# Mutating a helical minibinder against Burkholderia acyl carrier protein

The target is acyl carrier protein from Burkholderia: MTDTRAGEGMELAAILARVRDALVEFNDDADLAELGNEDSLSDTLESFTHFAFLMSLEEKFNLTIPDHEFTFSKMGTLAAIARVLSRYAKSGPDA

The starting design is an 87-residue minibinder: SDLEKIVDVLIEIASNVDKKYYDEAIALRQKIEAAGEVSIDIIKELLKYIKNFLKFLEENKEDPRYIRVVRKLVSFVESLIELAESQ

Predicted starting complex, target first:
């Protein structure tokens, strides 16, 4: 209904919630319920799972993350992932 | 480093698929660690490894999830080489 003019605003919290839901769905593990938004995913996920999860987010959000941001260090927490996605999760043509 | 973690992804996949590619990924991991500062020659060596591994995975019809990840890694490492050459 309402268009987001600058591709920013209150969607970060919604994006974060979607990222958390996606992680739970991707890696069905009860320990994820206690994962904080700023906790290191490298301490929870093996490198393949972490990388594959990031790839799954491109599909779920129907976007392409630039290679220079598609890194373990820049997408190492749920909060960091949400911030990266918020920069690129603009509606395609409407951005 | 992010490059070391990329090779860790390759090691994990290869460990489930083929001993030769696993041993080669381990050797690359150690070379990257030892280099301290990663040269473009090492990155090109990594790209050659990943492309050969991708071909192997496709020819053997390995798990599509592995194939998708390795294909993404080819694209990523190609981008690193392009950036390094543009200075």

The site centers on a hydrophobic patch of the target, made of helical residues F48, F51 and M55 and loop residues F70 and F72. Around it lie polar S42, S47, H68, T71 and S73 and acidic E46, E58 and D67. The binder faces this surface with helices 1 and 4.

All structures and outcomes here come from computation, so experiments could tell a different story. Each variant is built on and compared with the baseline, the best design up to that point, which is initially the starting design.

## E12R/I13V

Binder residues E12 and I13, on helix 1, both rest against target F48, and E12 also lies near the like-charged target E46. The variant reverses the charge at position 12 and shortens the side chain at 13.

The pair is predicted to be harmful, and the model cannot place the variant reliably on the target. Arginine might seem a natural partner for E46, but any such benefit may be outweighed by disturbed packing around F48. Either mutation could be responsible.

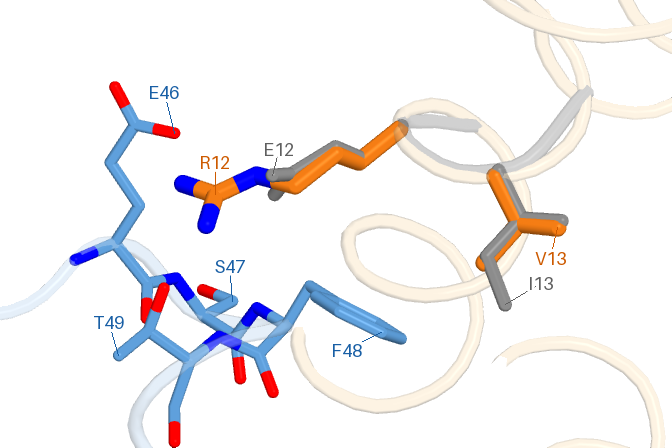
E12R/I13V, overlaid on the baseline pose near target E46, S47, F48 and T49, with old side chains in gray, new ones in orange and target residues in blue. Dashes in these pictures mark polar contacts in a single prediction; a bond that most other predictions lack is treated as absent in the text.

## D2N

At the start of helix 1, binder D2 hydrogen-bonds to target S73, including its backbone. Asparagine keeps the shape of aspartate but removes the charge.

This variant comes out behind in the prediction, with no dependable binding arrangement. A carboxylate accepts hydrogen bonds through both oxygens, whereas an amide replaces one with a donor, which may suit the S73 loop less well.

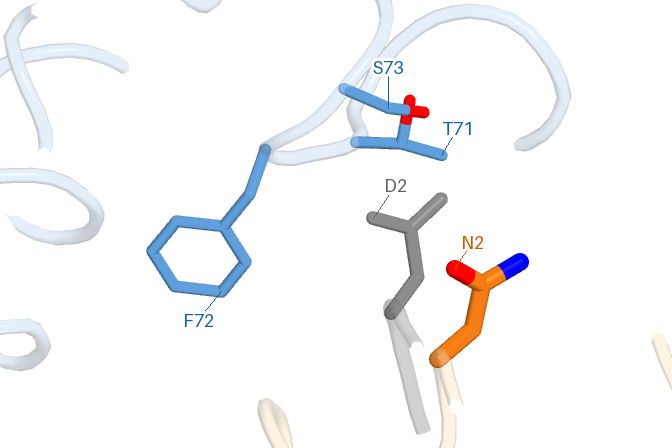
D2N, overlaid on the baseline pose beside target T71, F72 and S73.

## S79T/L83E

Toward the end of helix 4, binder S79 hydrogen-bonds to target D67, while L83 has no lasting contact with the target.

Together the mutations are predicted to be helpful. T79 keeps the hydrogen bond and also packs against D67, and E83 just grazes target H68. Threonine plausibly adds contact through its methyl group without giving up the hydroxyl, and glutamate may suit an exposed position better than leucine. Their contributions cannot be separated, and both enter the baseline.

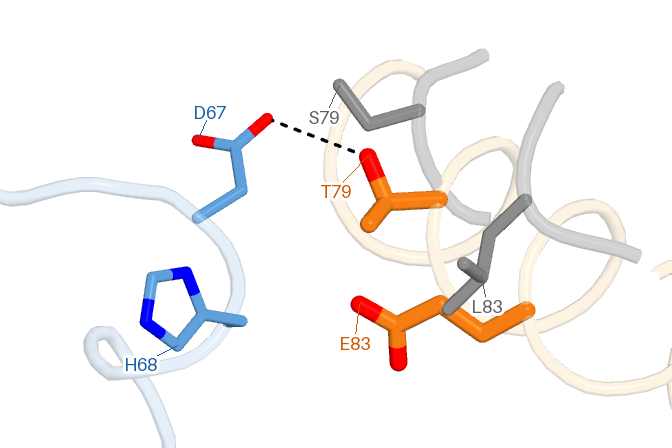
S79T/L83E with target D67 and H68.

## D2Q/I13M

This variant lengthens and neutralizes binder D2, the partner of target S73, and puts a flexible methionine in place of I13, which leans on target F48.

It falls far behind in the prediction, and its placement is uncertain. Losing the aspartate is a plausible cause given D2N, although methionine may also fit F48 less well.

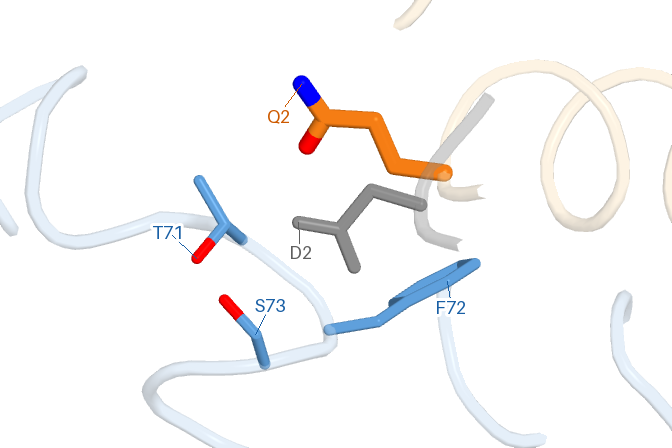
D2Q, from the D2Q/I13M variant, near target T71, F72 and S73.

## I81V

Binder I81 lies on helix 4 and makes no persistent target contact. Valine is shorter by one carbon.

The mutation is predicted to be harmless, with no clear gain either. V81 also stays clear of the target, so a conservative change here probably leaves the interface undisturbed. The baseline keeps I81.

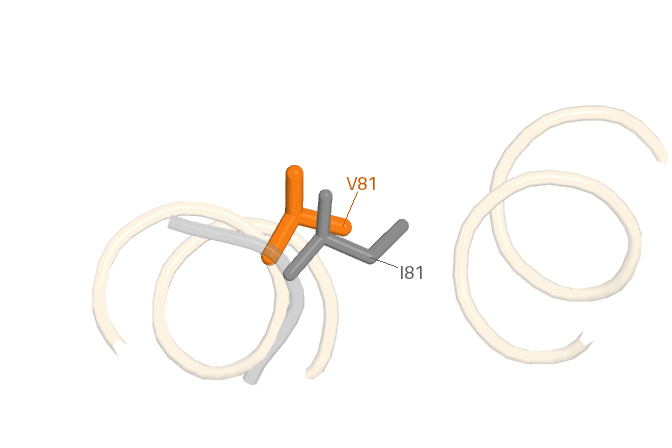
I81V, with no target residue near enough to be drawn.

## D8R/E83D

Both binder positions are peripheral: D8 on helix 1 brushes target S47, and E83 on helix 4 brushes target H68.

The prediction puts this variant behind the baseline. R8 still only skims S47, the shorter D83 loses touch with H68, and binder E12 gains packing against S47. These small shifts do not clearly explain the result. One possibility is that aspartate supports a helix less well than glutamate.

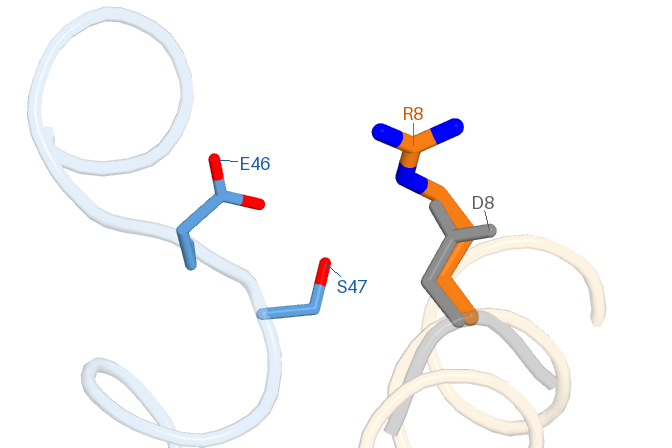
D8R, from the D8R/E83D variant, beside target E46 and S47.

## E12I

Here binder E12 changes alone. Isoleucine removes the negative charge near target E46 and offers a hydrophobic side chain to target F48, which the glutamate packs against.

The change is predicted to be very harmful, and no reliable complex emerges. The contacts do not show why, but glutamate may offer a useful combination: a slim carbon stem against the ring and a tip that is comfortable in water. Nearby like charges do not always mark a defect.

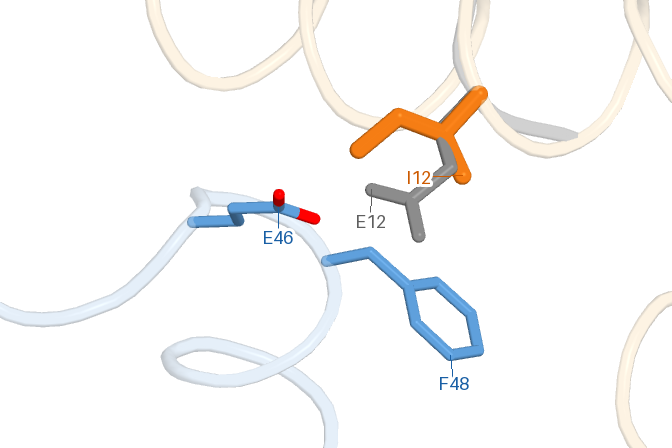
E12I, overlaid on the baseline pose next to target E46 and F48.

## K5N/E12L

Binder K5, on helix 1, hydrogen-bonds to target S42 and lies against F72. It becomes a short amide, while E12, beside target E46 and F48, becomes leucine.

The variant comes out far behind in the prediction and lacks a trustworthy pose. Asparagine probably cannot match the reach of lysine, and leucine may share the drawback of isoleucine at position 12. The penalty cannot be assigned to just one of them.

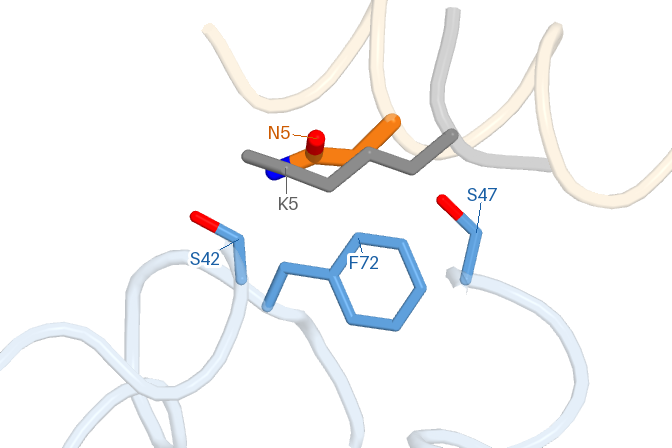
K5N, from the K5N/E12L variant, with target S42, S47 and F72.

## R68F

In the baseline, binder R68 on helix 4 forms a salt bridge with target E59. Phenylalanine replaces its flexible, charged side chain with a neutral ring.

This mutation is predicted to be strongly harmful, leaving the docking uncertain. A ring cannot form the salt bridge, and it is likely a poor neighbor for an acidic part of the target.

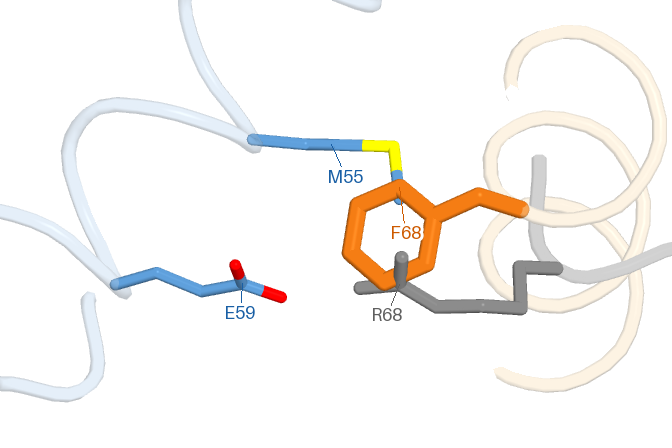
R68F near target M55 and E59.

## L73D

Binder L73, in the middle of helix 4, packs against target F51 at the heart of the hydrophobic patch. Aspartate is smaller and negatively charged.

In the prediction, L73D lands far behind, without a credible placement on the target. The likely cost is burying a carboxylate against an aromatic ring, where it loses water and gains no polar partner.

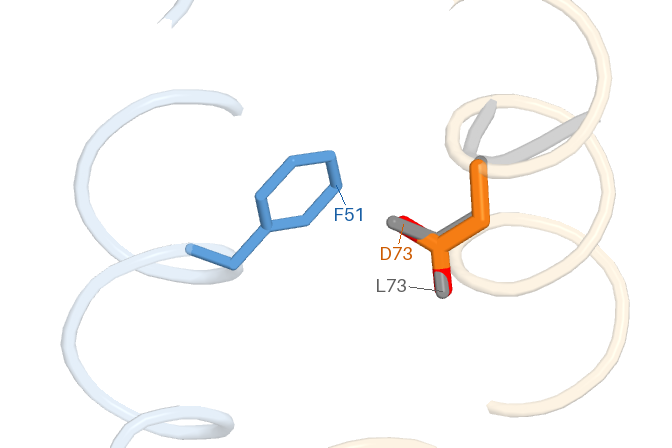
L73D, overlaid on the baseline pose beside target F51.

## D2S

Serine puts a short, neutral hydroxyl in place of the binder carboxylate that hydrogen-bonds to target S73.

The substitution is predicted to be very harmful, and the model settles on no convincing arrangement. Taken with D2N, this suggests that polarity alone is insufficient and that the charge and geometry of aspartate matter.

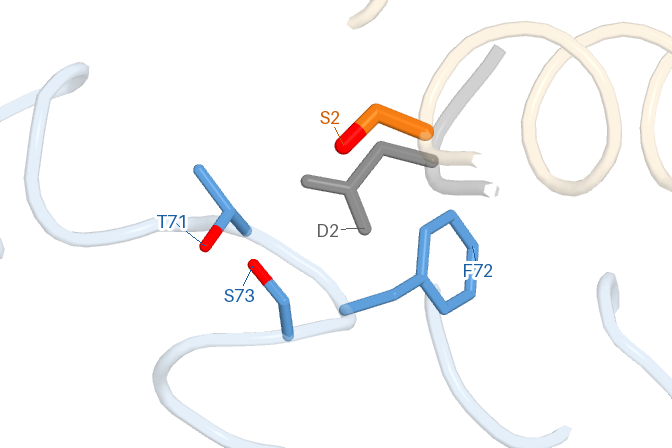
D2S, overlaid on the baseline pose near target T71, F72 and S73.

## D2S/D8N

This variant neutralizes two aspartates on binder helix 1: D2, which bonds to target S73, and D8, which only grazes S47.

It too comes out far behind in the prediction, with an unreliable pose. D2S alone is enough for a loss of this kind, so the result says little about D8N except that it offers no rescue.

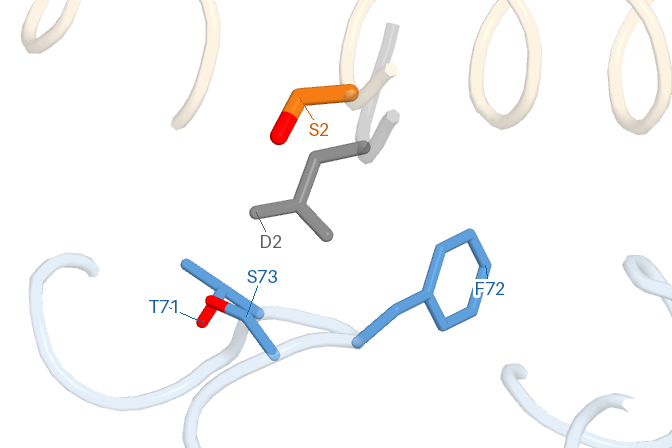
D2S, from the D2S/D8N variant, with target T71, F72 and S73.

## D2N/E83Y

These mutations lie at opposite ends of the binder chain. Asparagine replaces D2 at target S73, and tyrosine replaces E83, which lightly touches target H68.

The combination is predicted to be severely harmful, and the complex is poorly defined. D2N probably contributes, as it is unfavorable alone. Tyrosine may add to the cost, but the earlier D2N variant had a different baseline, so this is not a clean comparison.

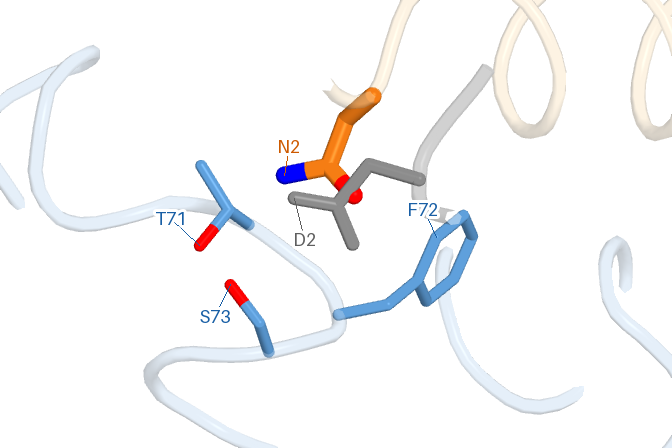
D2N, from the D2N/E83Y variant, with target T71, F72 and S73.

## R65L

Binder R65, near the start of helix 4, has no consistent contact with the target. Leucine makes the position shorter and nonpolar.

This variant comes out ahead in the prediction. L65 packs against target F48, joining binder V9, E12, I13, Y66 and V69 around that ring, and binder D2 gains packing against S73. The leucine probably helps by covering more of a hydrophobic side chain without sacrificing an established interaction. R65L is carried into the baseline.

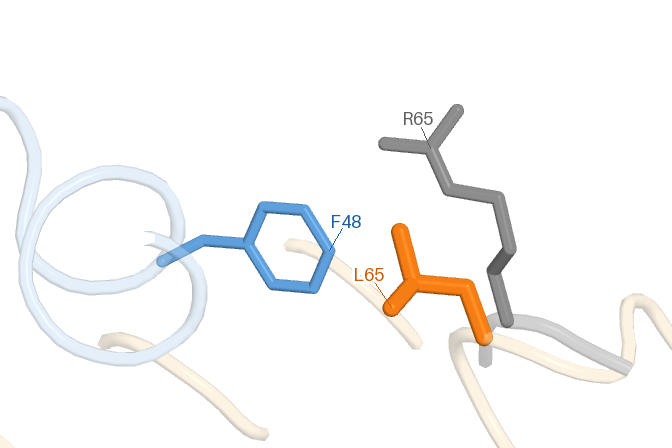
R65L with target F48.

## K5F/E12Y

In this baseline, binder K5 rests on target F72, and E12 sits against F48 and close to E46. Both become aromatic.

The pair is predicted to be harmful. F5 spreads across target S47, H50, F51 and F72, and Y12 keeps the contact with F48, but binder D2 loses its packing against S73. The bulky rings may shift helix 1, or the lost charges may matter. In either case, a broader set of contacts does not guarantee stronger predicted binding.

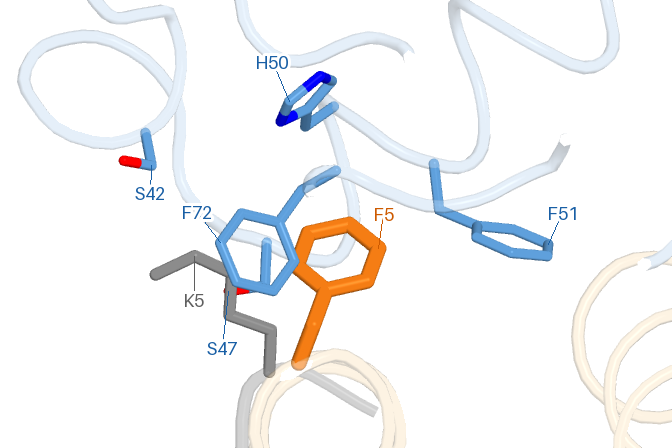
K5F, from the K5F/E12Y variant, among target S42, S47, H50, F51 and F72.

## L73A

Alanine trims binder L73, which packs against target F51, down to a methyl group.

The mutation is predicted to be harmless, finishing about level with the baseline. A73 hardly reaches F51, but binder I6 and V9 now pack against that ring. Elsewhere, binder L65 loses contact with target F48, and target D67 loses both its hydrogen bond from binder S75 and its packing with F76.

The interface appears to rearrange, trading some contacts for others. Together with L73D, this suggests that position 73 tolerates a smaller side chain far better than a negative charge. The baseline retains L73.

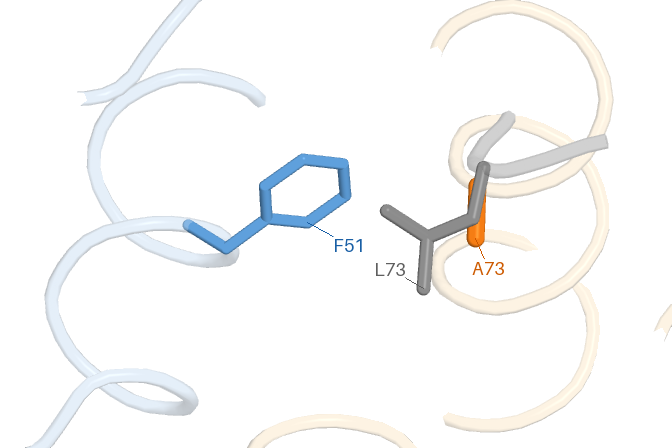
L73A beside target F51.

## K72D

Binder K72, on helix 4, lays its carbon chain along target F51, M55 and F70 and forms salt bridges with E58 and D67. Aspartate shortens the side chain and reverses its charge.

The prediction places K72D far behind, with no dependable pose. Aspartate probably fails in both roles, being too short to cover the hydrophobic residues and repelled by the acidic ones.

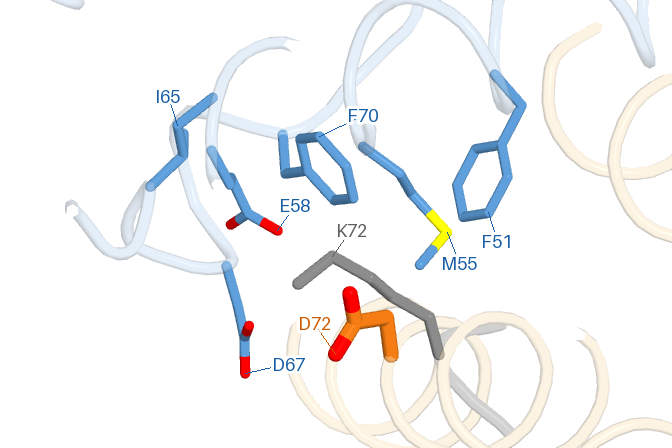
K72D among target F51, M55, E58, I65, D67 and F70.

## F76V

One helical turn beyond K72, binder F76 packs against target D67 and T71. Valine is also nonpolar but much smaller.

The change is predicted to be very helpful. V76 packs against target F70 instead, and binder T79 gains contact with H68, while binder R68 gives up some packing against M55. The large ring may have held helix 4 against polar residues at the rim, whereas valine lets it settle onto a hydrophobic partner. F76V joins the baseline.

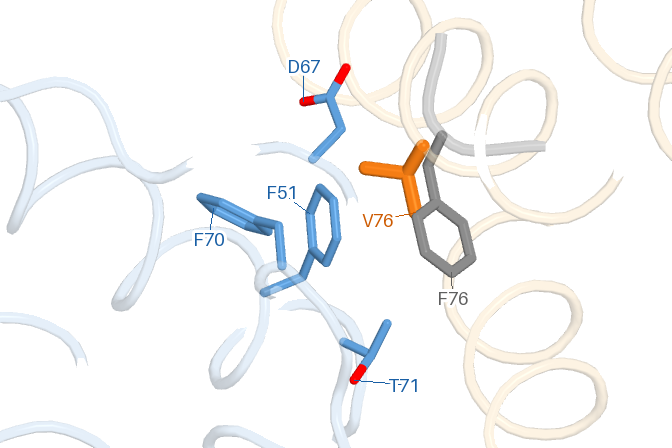
F76V with target F51, D67, F70 and T71.

## The resulting design

The best design carries R65L/F76V/S79T/L83E, all on helix 4. It comes out far ahead of the starting design in the prediction, and its interface is modelled with confidence.

Its sequence is: SDLEKIVDVLIEIASNVDKKYYDEAIALRQKIEAAGEVSIDIIKELLKYIKNFLKFLEENKEDPLYIRVVRKLVSVVETLIEEAESQ

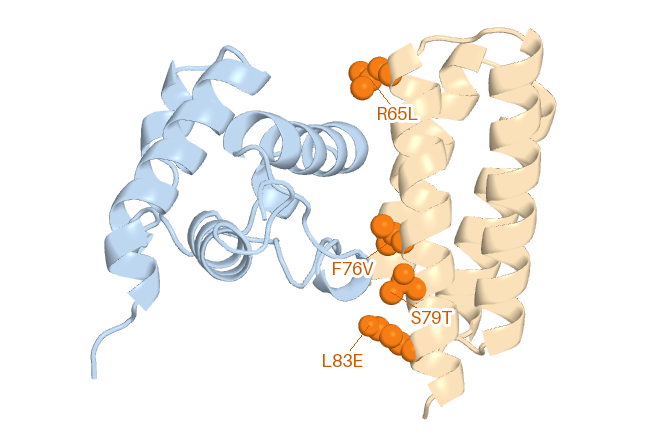
The whole final complex, with the target in pale blue, the binder in pale orange and the side chains that differ from the start as orange spheres.

## What this target wants from a binder

The predictions favor well-fitted nonpolar coverage of the target's aromatic patch. Binder V9, I13, L65, Y66 and V69 surround target F48, V69 and L73 meet F51, and V76 meets F70. Fit seems to matter more than bulk: valine is much preferred to phenylalanine at position 76, and position 73 accepts alanine.

At the rim, the predictions favor specific polar side chains: aspartate at binder position 2 for target S73, arginine at 68 near the acidic E59, and lysine at 72 to cross the hydrophobic patch and reach E58 and D67. T79 and E83 are favored as a pair near target D67 and H68. Binder K5 and E12 are best retained, since every variant replacing them comes out behind, though K5 is never changed alone.

The changes to avoid, according to the predictions, are neutral replacements for D2, a negative charge at position 72 or 73, phenylalanine at 68, and removing E12 merely because it sits near another acid.